# Shaping a nanobody against XisI

A tryptophan sits in a loop of the bacterial protein XisI, with acidic residues on either side and a second aromatic loop nearby. What does such a surface ask of a nanobody? Every structure and outcome here is computed, and none has been measured.

Target sequence: MDKLERYRDIIEHALREVVRSTESAETYAAANLRDKAVFDRRADSYLIVRQGWDGRKHINNVVVHVEILDGKIWVQEDWLEDGITAALEAAGIPKSDIVLGFYPADVRPHTEYAVA

Starting nanobody: QVQLQESGGGLVQAGGSLRLSCAASGSISSIKAMGWYRQAPGKEREFVAGIASGGFTDYADSVKGRFTISRDNDTVYLQMNSLKPEDTAVYYCAASEYPGSLKHLIYDYWGQGTQVTVSS

A model of the two together, with the target as the first chain:
């Protein structure tokens, strides 16, 4: 399996596990909230959107947004408790192939992940 | 520029409660996350709780079930219940423009801190 196909499979699996975990939570079932996966392998864009209602307040928020750009995994937004990078690293993706894309380029050297 | 001002610290007996407040002012439309850190004498500053503009929250394991973070407009609150002597620290409000994991984020804006002392 080529590296990028492996990465796509890892990302989709990690995000499906987040959705499955949330579906089990009593709080979300009672609060009319769902975490919904949106995967586009053609664009290499992978999201979870939290969508529903908190009383009269419409909830429609990105929980996590991951892309593959130039052979690396770019984390564009990540509100998960332990972050998505832990699951990616546990699946064998090296830190050198992960970029925290929500930081500007001059901040990224201060992380343990790739600059680009 | 963002300015953060903490209030609500003080002396309390173990088992008691305190509520900390952090008022944000300045260029606050860019803020994606706010949170609380604490630092006890001789220890490193540690994450306590965080809240995102979209309503996501996170807590350190040591405070889960006892502390609650909440937000009302530009003010973030930390309700601290069942306080223990090990909760004694200076509590700092922090803010970030970045949409990353609350306990692992880089926070660029910091308040001056408010002392919380829990006597046994």
């Amino acid at each position: 399996m080529d590296k990028l196909e492996r990465y796509r499979d890892i990302i989709e699996h990690a995000l499906r596990e987040v959705v499955r975990s949330t579906e089990s939570a009593e709080t979300y079932a009672a609060a009319n909230l769902r975490d919904k996966a949106v995967f586009d392998r053609r664009a290499d864009s992978y999201l979870i959107v939290r969508q529903g209602w908190d009383g009269r307040k419409h909830i429609n928020n990105v929980v996590v947004h991951v892309e593959i750009l130039d052979g690396k995994i770019w984390v564009q937004e990540d509100w998960l408790e332990d972050g998505i990078t832990a699951a990616l690293e546990a699946a064998g993706i090296p830190k050198s192939d992960i970029v925290l894309g929500f930081y500007p380029a001059d901040v990224r050297p201060h992380t343990e992940y790739a600059v680009a | 520029q963002v300015q953060l001002q903490e209030s609500g610290g003080g002396l309390v007996q173990a088992g008691g409660s305190l509520r900390l407040s952090c008022a944000a002012s300045g260029s606050i439309s860019s803020i994606k996350a706010m949170g609380w850190y604490r630092q006890a004498p001789g220890k490193e500053r540690e994450f306590v709780a965080g809240i995102a503009s979209g309503g996501f929250t996170d807590y350190a394991d040591s405070v889960k079930g006892r502390f609650t973070i909440s937000r009302d407009n530009d003010t973030v609150y930390l309700q601290m219940n069942s306080l223990k002597p090990e909760d004694t620290a200076v509590y700092y409000c922090a803010a970030s423009e970045y949409p990353g994991s609350l306990k692992h984020l880089i926070y660029d804006y910091w308040g001056q801190g408010t002392q919380v002392t829990v006597s046994s």

Numbering runs sequentially along each chain, without an antibody scheme. Mutations are always in the binder, and each mutant is built on and compared with the running best.

At the outset, binder residues from all three CDRs surround the target's W79. CDR2 also reaches the target's strands at R50, N61 and V63, while CDR3 follows its E77–D82 stretch and meets its F102–P104 loop.

## Y98→G/L102→F

What happens with Y98→G/L102→F in CDR3? The predicted loss is large. The tyrosine lay against the target's F102, Y103 and P104, which glycine cannot cover. The new phenylalanine still meets the target's W79, but the pose shifts, so neither mutation can be judged alone.

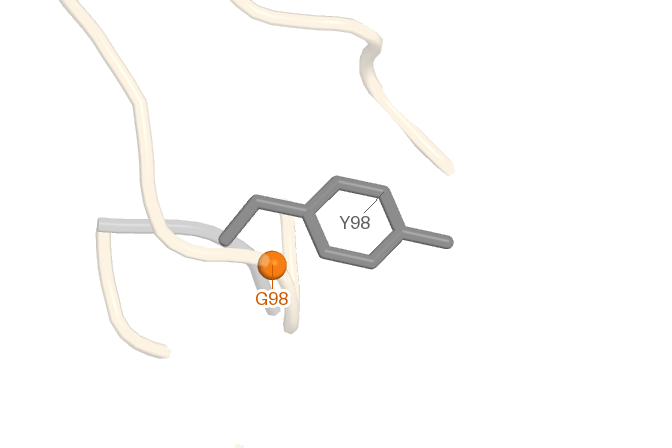
Y98→G, with the old binder laid onto the new pose and no target residue near enough to draw; close-ups show old side chains in gray, new in orange and target residues in blue. Dashes in these pictures mark polar contacts in a single prediction; the text follows the consensus of the predictions, so the two can differ.

## D58→S/K103→R

How does D58→S/K103→R fare? It is expected to enhance affinity and becomes the running best. Serine in CDR2 removes a negative charge beside the target's E81. Arginine in CDR3 keeps lysine's salt bridges to the target's E81 and D82 and adds packing against E81. Both plausibly suit this acidic patch.

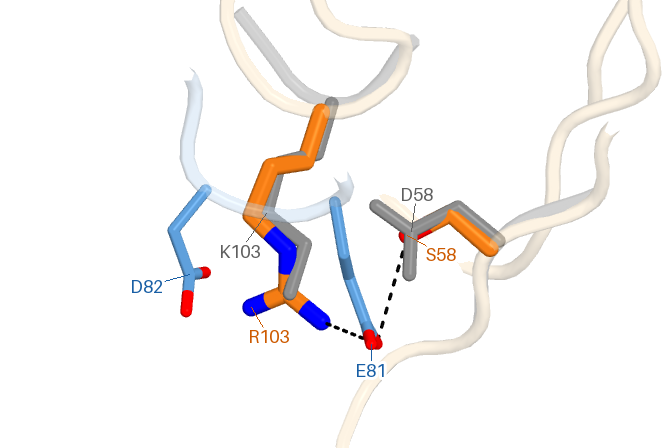
K103→R and D58→S beside target E81 and D82.

## F56→V/S58→L/Y59→H/L105→A

What about F56→V/S58→L/Y59→H in CDR2, with L105→A in CDR3? Predicted affinity falls sharply. Valine keeps the target's W79 but gives up its R50, N61 and V63, and alanine only grazes its Y103. Leucine gains contact with the target's E81, while histidine makes no lasting contact and the binder's K64 loses its salt bridge to E81. Lost packing is a likely contributor.

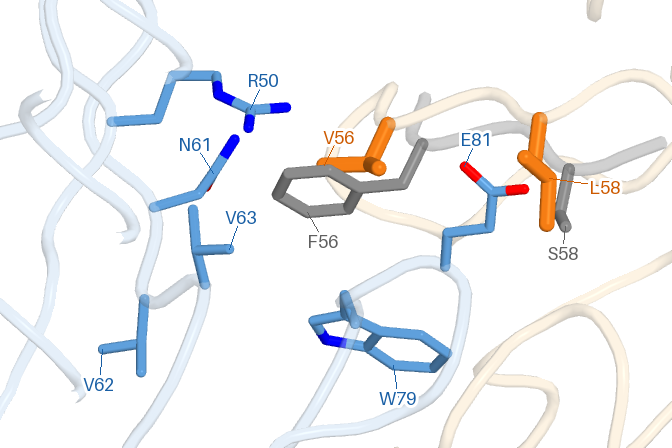
F56→V and S58→L with target R50, N61, V63, W79 and E81.

## A52→L

What does A52→L do in CDR2? It brings a large predicted loss, and the model cannot place the binder reliably. Alanine sits directly against the target's W79, which suggests there is no room for leucine.

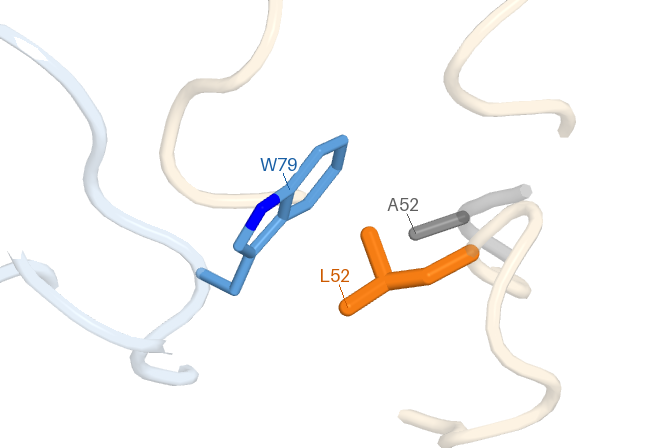
A52→L next to target W79.

## Y59→F/Y98→F/P99→F/L102→I

Where does Y59→F/Y98→F/P99→F/L102→I lead? It is expected to reduce affinity greatly. The binder's P99 had nestled against the target's E77, W79 and F102, and a phenyl ring might crowd that spot. With four mutations and no dependable pose, the cause stays open.

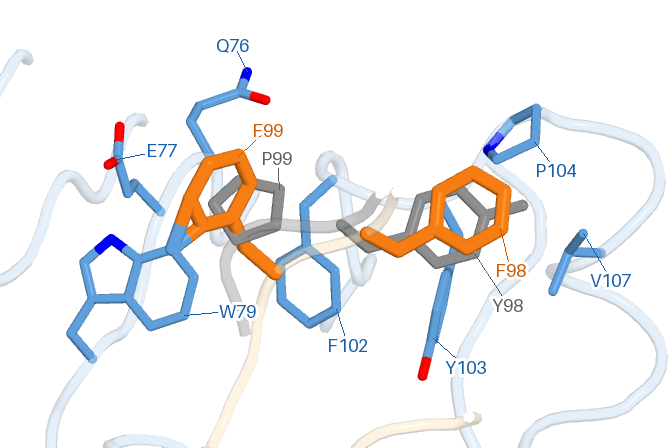
P99→F and Y98→F near target E77, W79, F102 and Y103.

## A52→L/Y59→T/P99→F/G100→I

And A52→L/Y59→T/P99→F/G100→I? Again the predicted loss is large, and the pose uncertain. A52→L does this much alone, so we learn little about the other three.

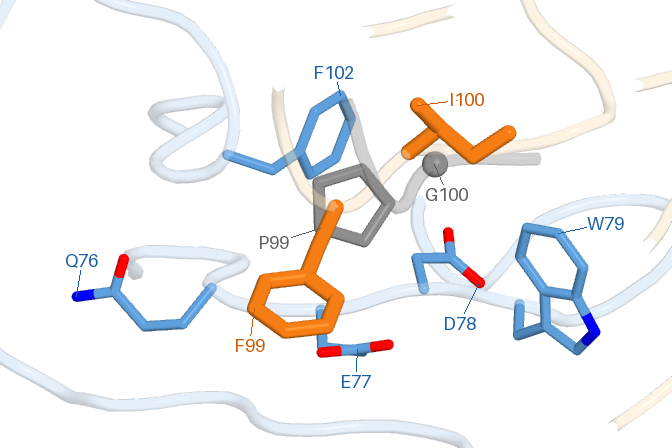
P99→F and G100→I near target E77, D78, W79 and F102.

## P99→K

What follows from P99→K in CDR3? A predicted gain makes this mutant the running best. Lysine keeps the packing against the target's E77 and W79 and the backbone hydrogen bond to its D78, and adds a salt bridge to E77. Charge pairing may help, although the binder's residues 98 and 99 both lose contact with the target's F102.

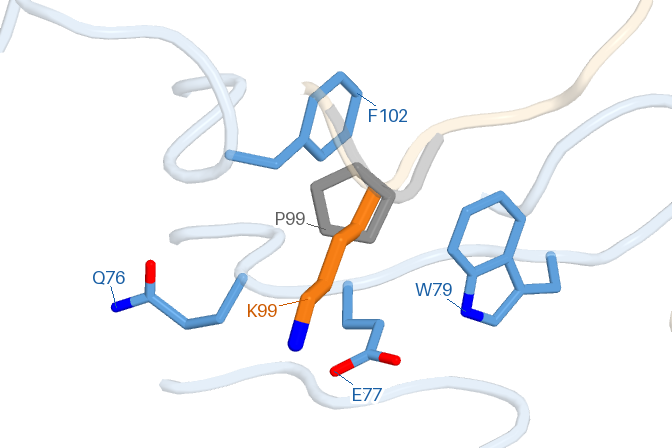
P99→K with target E77, W79 and F102.

## K32→N

How does K32→N in CDR1 compare? Predicted affinity is about unchanged, and the running best keeps K32. In this setting, both residues merely brush the target's W79. The salt bridge from binder K99 to target E77 disappears without evident cost, so it may not be the whole reason lysine helps at 99.

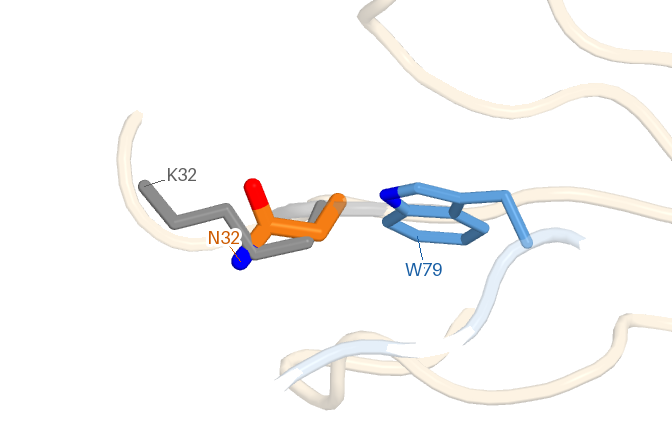
K32→N beside target W79.

## K32→N/F56→Y/Y98→F/K99→R

What comes of K32→N/F56→Y/Y98→F/K99→R? The model predicts a large loss. Tyrosine at 56 trades packing against the target's N61 for a hydrogen bond to the backbone of its V62. The other new residues keep their predecessors' contacts, so the contacts hardly explain a drop this size.

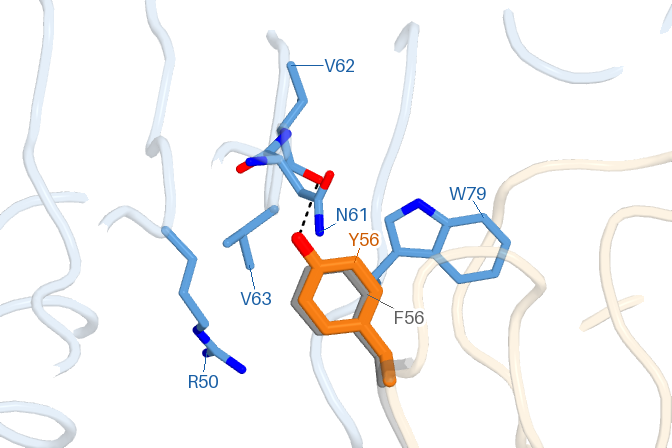
F56→Y among target R50, N61, V62, V63 and W79.

## K32→Y/G100→V

What is the effect of K32→Y/G100→V? Affinity is expected to fall steeply, and no trustworthy pose emerges. The binder's G100 lies close to the target's D78, W79 and F102, where valine might obstruct the backbone's approach. The added bulk at 32 could equally be responsible.

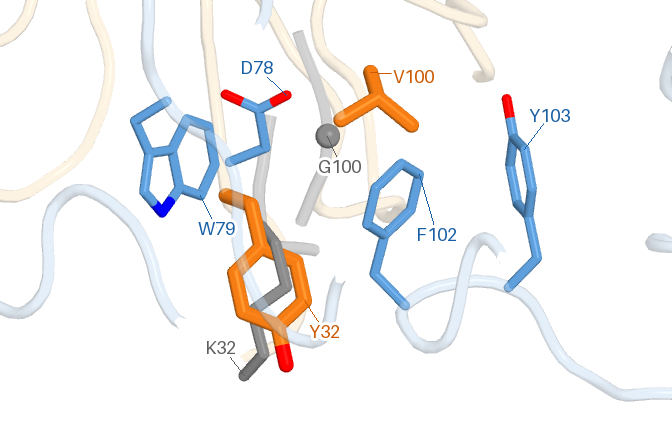
G100→V and K32→Y near target D78, W79, F102 and Y103.

## I106→L

What does I106→L change in CDR3? Predicted affinity stays level, and the mutation is not kept. Both isomers rest against the target's Y103 and hydrogen-bond to it through their backbone, so either shape seems to fit.

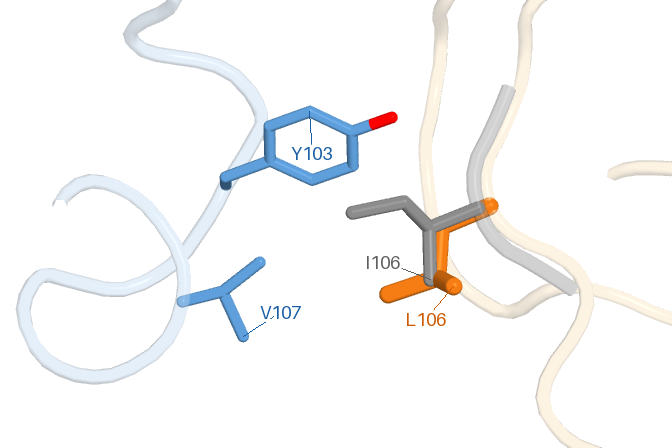
I106→L with target Y103 and V107.

## A33→L/L102→F

How does A33→L/L102→F turn out? It is a large predicted loss. Leucine in CDR1 makes less contact with the target's W79 than alanine did, while phenylalanine stays against it. Despite new contacts elsewhere, the binder's S101 loses its hydrogen bonds to the backbone of target D78, L80 and E81. Extra bulk around the tryptophan may be displacing CDR3.

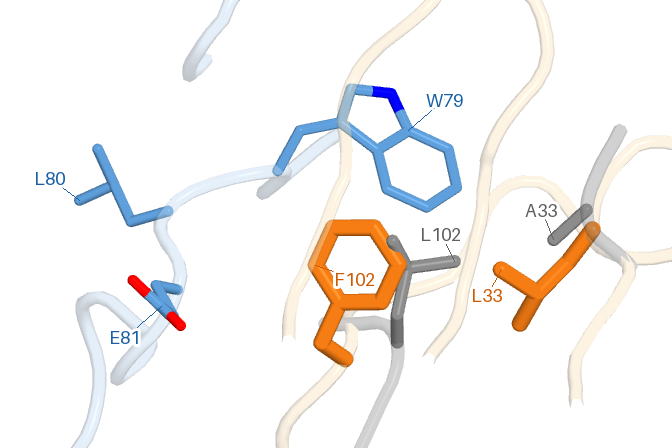
L102→F and A33→L around target W79, L80 and E81.

## F56→V

What does F56→V do by itself? It is expected to reduce affinity, though less than the earlier mutant containing it. Valine touches only the target's W79, whereas phenylalanine also spans its R50, N61 and V63. The ring's reach across the strands appears to matter.

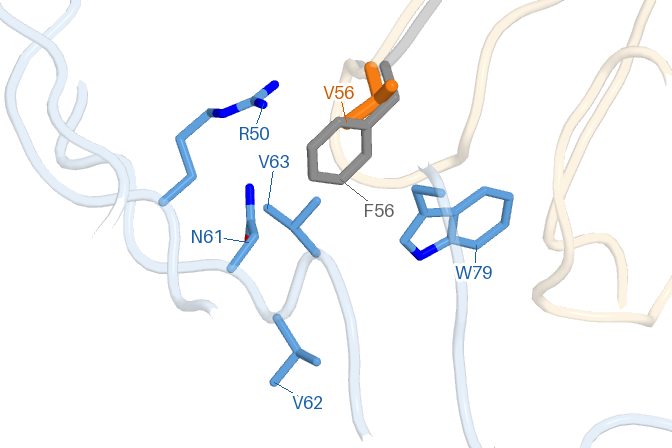
F56→V with target R50, N61, V63 and W79.

## Y98→F/I106→G

What should we make of Y98→F/I106→G? Predicted affinity drops a long way. Phenylalanine retains the contacts with the target's Y103 and P104, but glycine loses both packing and the hydrogen bond to Y103. That points toward position 106, although Y98→F is never tested alone.

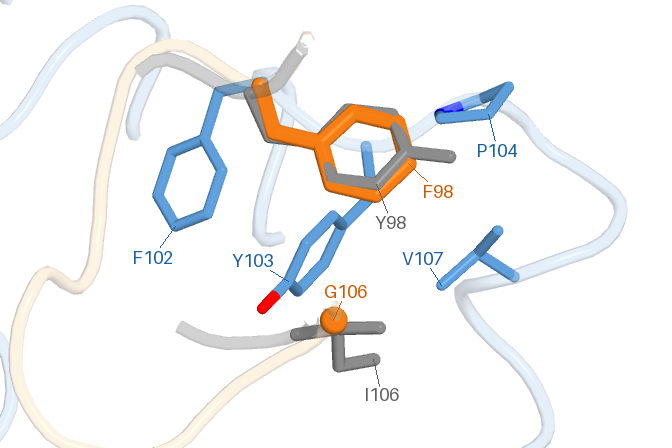
Y98→F and I106→G beside target F102, Y103, P104 and V107.

## Y98→V/L102→W

Where does Y98→V/L102→W leave the design? It is expected to reduce affinity substantially. Valine loses hold of the target's Y103 and P104. The new tryptophan lies against the target's W79 and hydrogen-bonds to its backbone, but the backbone pairing with target D78 moves from binder K99 and S101 to G100. Both lost cover and a shifted CDR3 could contribute.

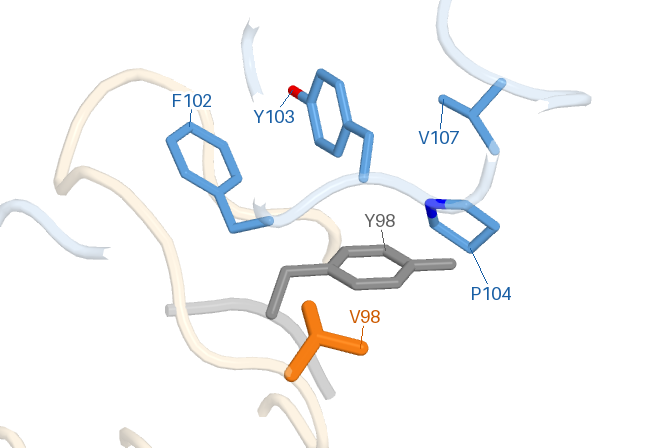
Y98→V near target F102, Y103, P104 and V107.

## Y98→N/K99→W/G100→R/S101→W

What happens with Y98→N/K99→W/G100→R/S101→W? A large loss is predicted, with no reliable placement of the binder. This CDR3 stretch paired its backbone with the target's D78, and three bulky replacements may not fit so close.

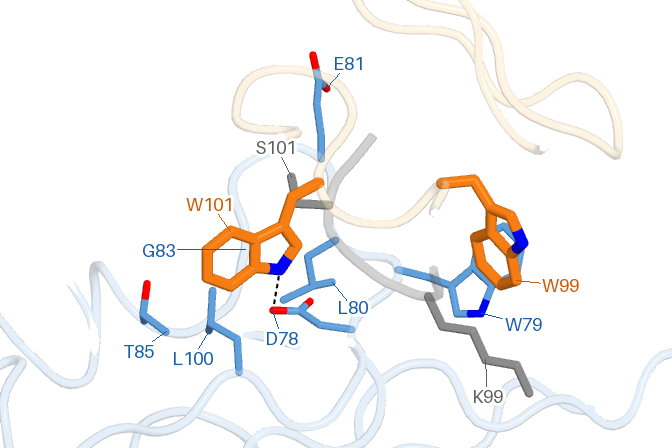
S101→W and K99→W near target D78, W79, L80 and E81.

## K32→N/G54→A/S101→P/I106→L

How does K32→N/G54→A/S101→P/I106→L fare? It is expected to enhance affinity and becomes the running best. Alanine in CDR2 keeps the backbone hydrogen bond to the target's N61 and adds packing against it. Proline exchanges serine's hydrogen bonds for a snug fit against the target's D78, G83 and F102, and leucine now also reaches its V107. The binder's K99 loses its salt bridge again. Since K32→N and I106→L each made little difference alone, positions 54 and 101 are the likelier contributors, but neither is isolated.

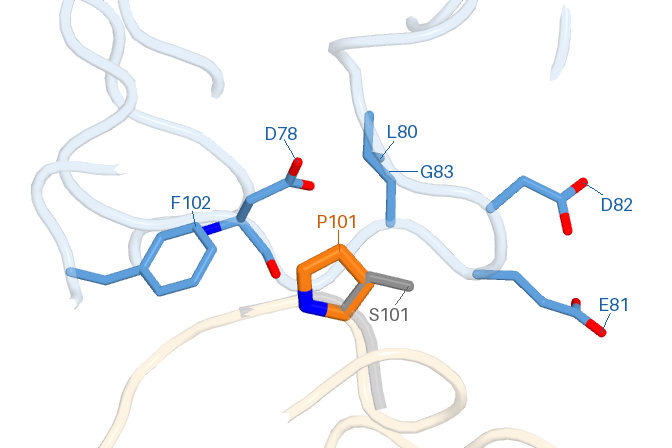
S101→P with target D78, L80, E81, D82, G83 and F102.

## What the predictions favor

The best design overall carries K32→N/G54→A/D58→S/P99→K/S101→P/K103→R/I106→L. It shows a large predicted gain over the start, with a confidently modelled interface.

Final nanobody: QVQLQESGGGLVQAGGSLRLSCAASGSISSINAMGWYRQAPGKEREFVAGIASAGFTSYADSVKGRFTISRDNDTVYLQMNSLKPEDTAVYYCAASEYKGPLRHLLYDYWGQGTQVTVSS

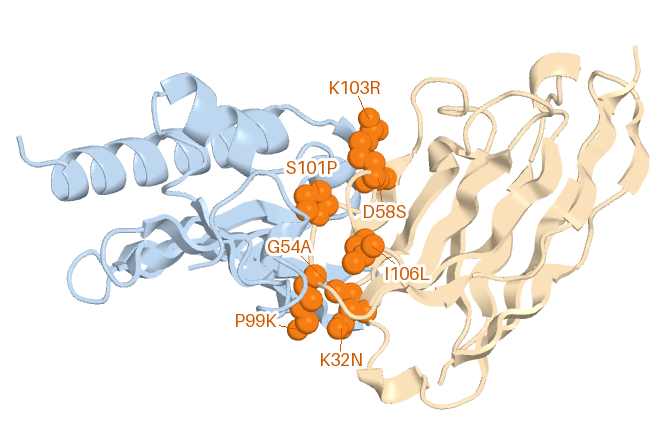
The final complex, with the target in pale blue, the binder in pale orange and side chains that differ from the start as orange spheres.

The predictions favor a close fit around the target's W79, with alanine at binder positions 33 and 52, leucine at 102, and phenylalanine at 56 reaching across to the strands. Along the target's acidic stretch, they favor lysine at binder 99, arginine at 103 and a small neutral residue at 58. The target's Y103 and P104 are best covered by the binder's Y98, with aliphatic side chains at 105 and 106 against Y103. Alanine at 54 and proline at 101 are favored as part of a combination.

They argue against enlarging binder position 52 or shrinking 56 to valine. On the weaker evidence of combined mutations, they also argue against bulk at 33 and 100, aromatic rings at 99 and 102, and stripping away the side chains that cover the target's Y103.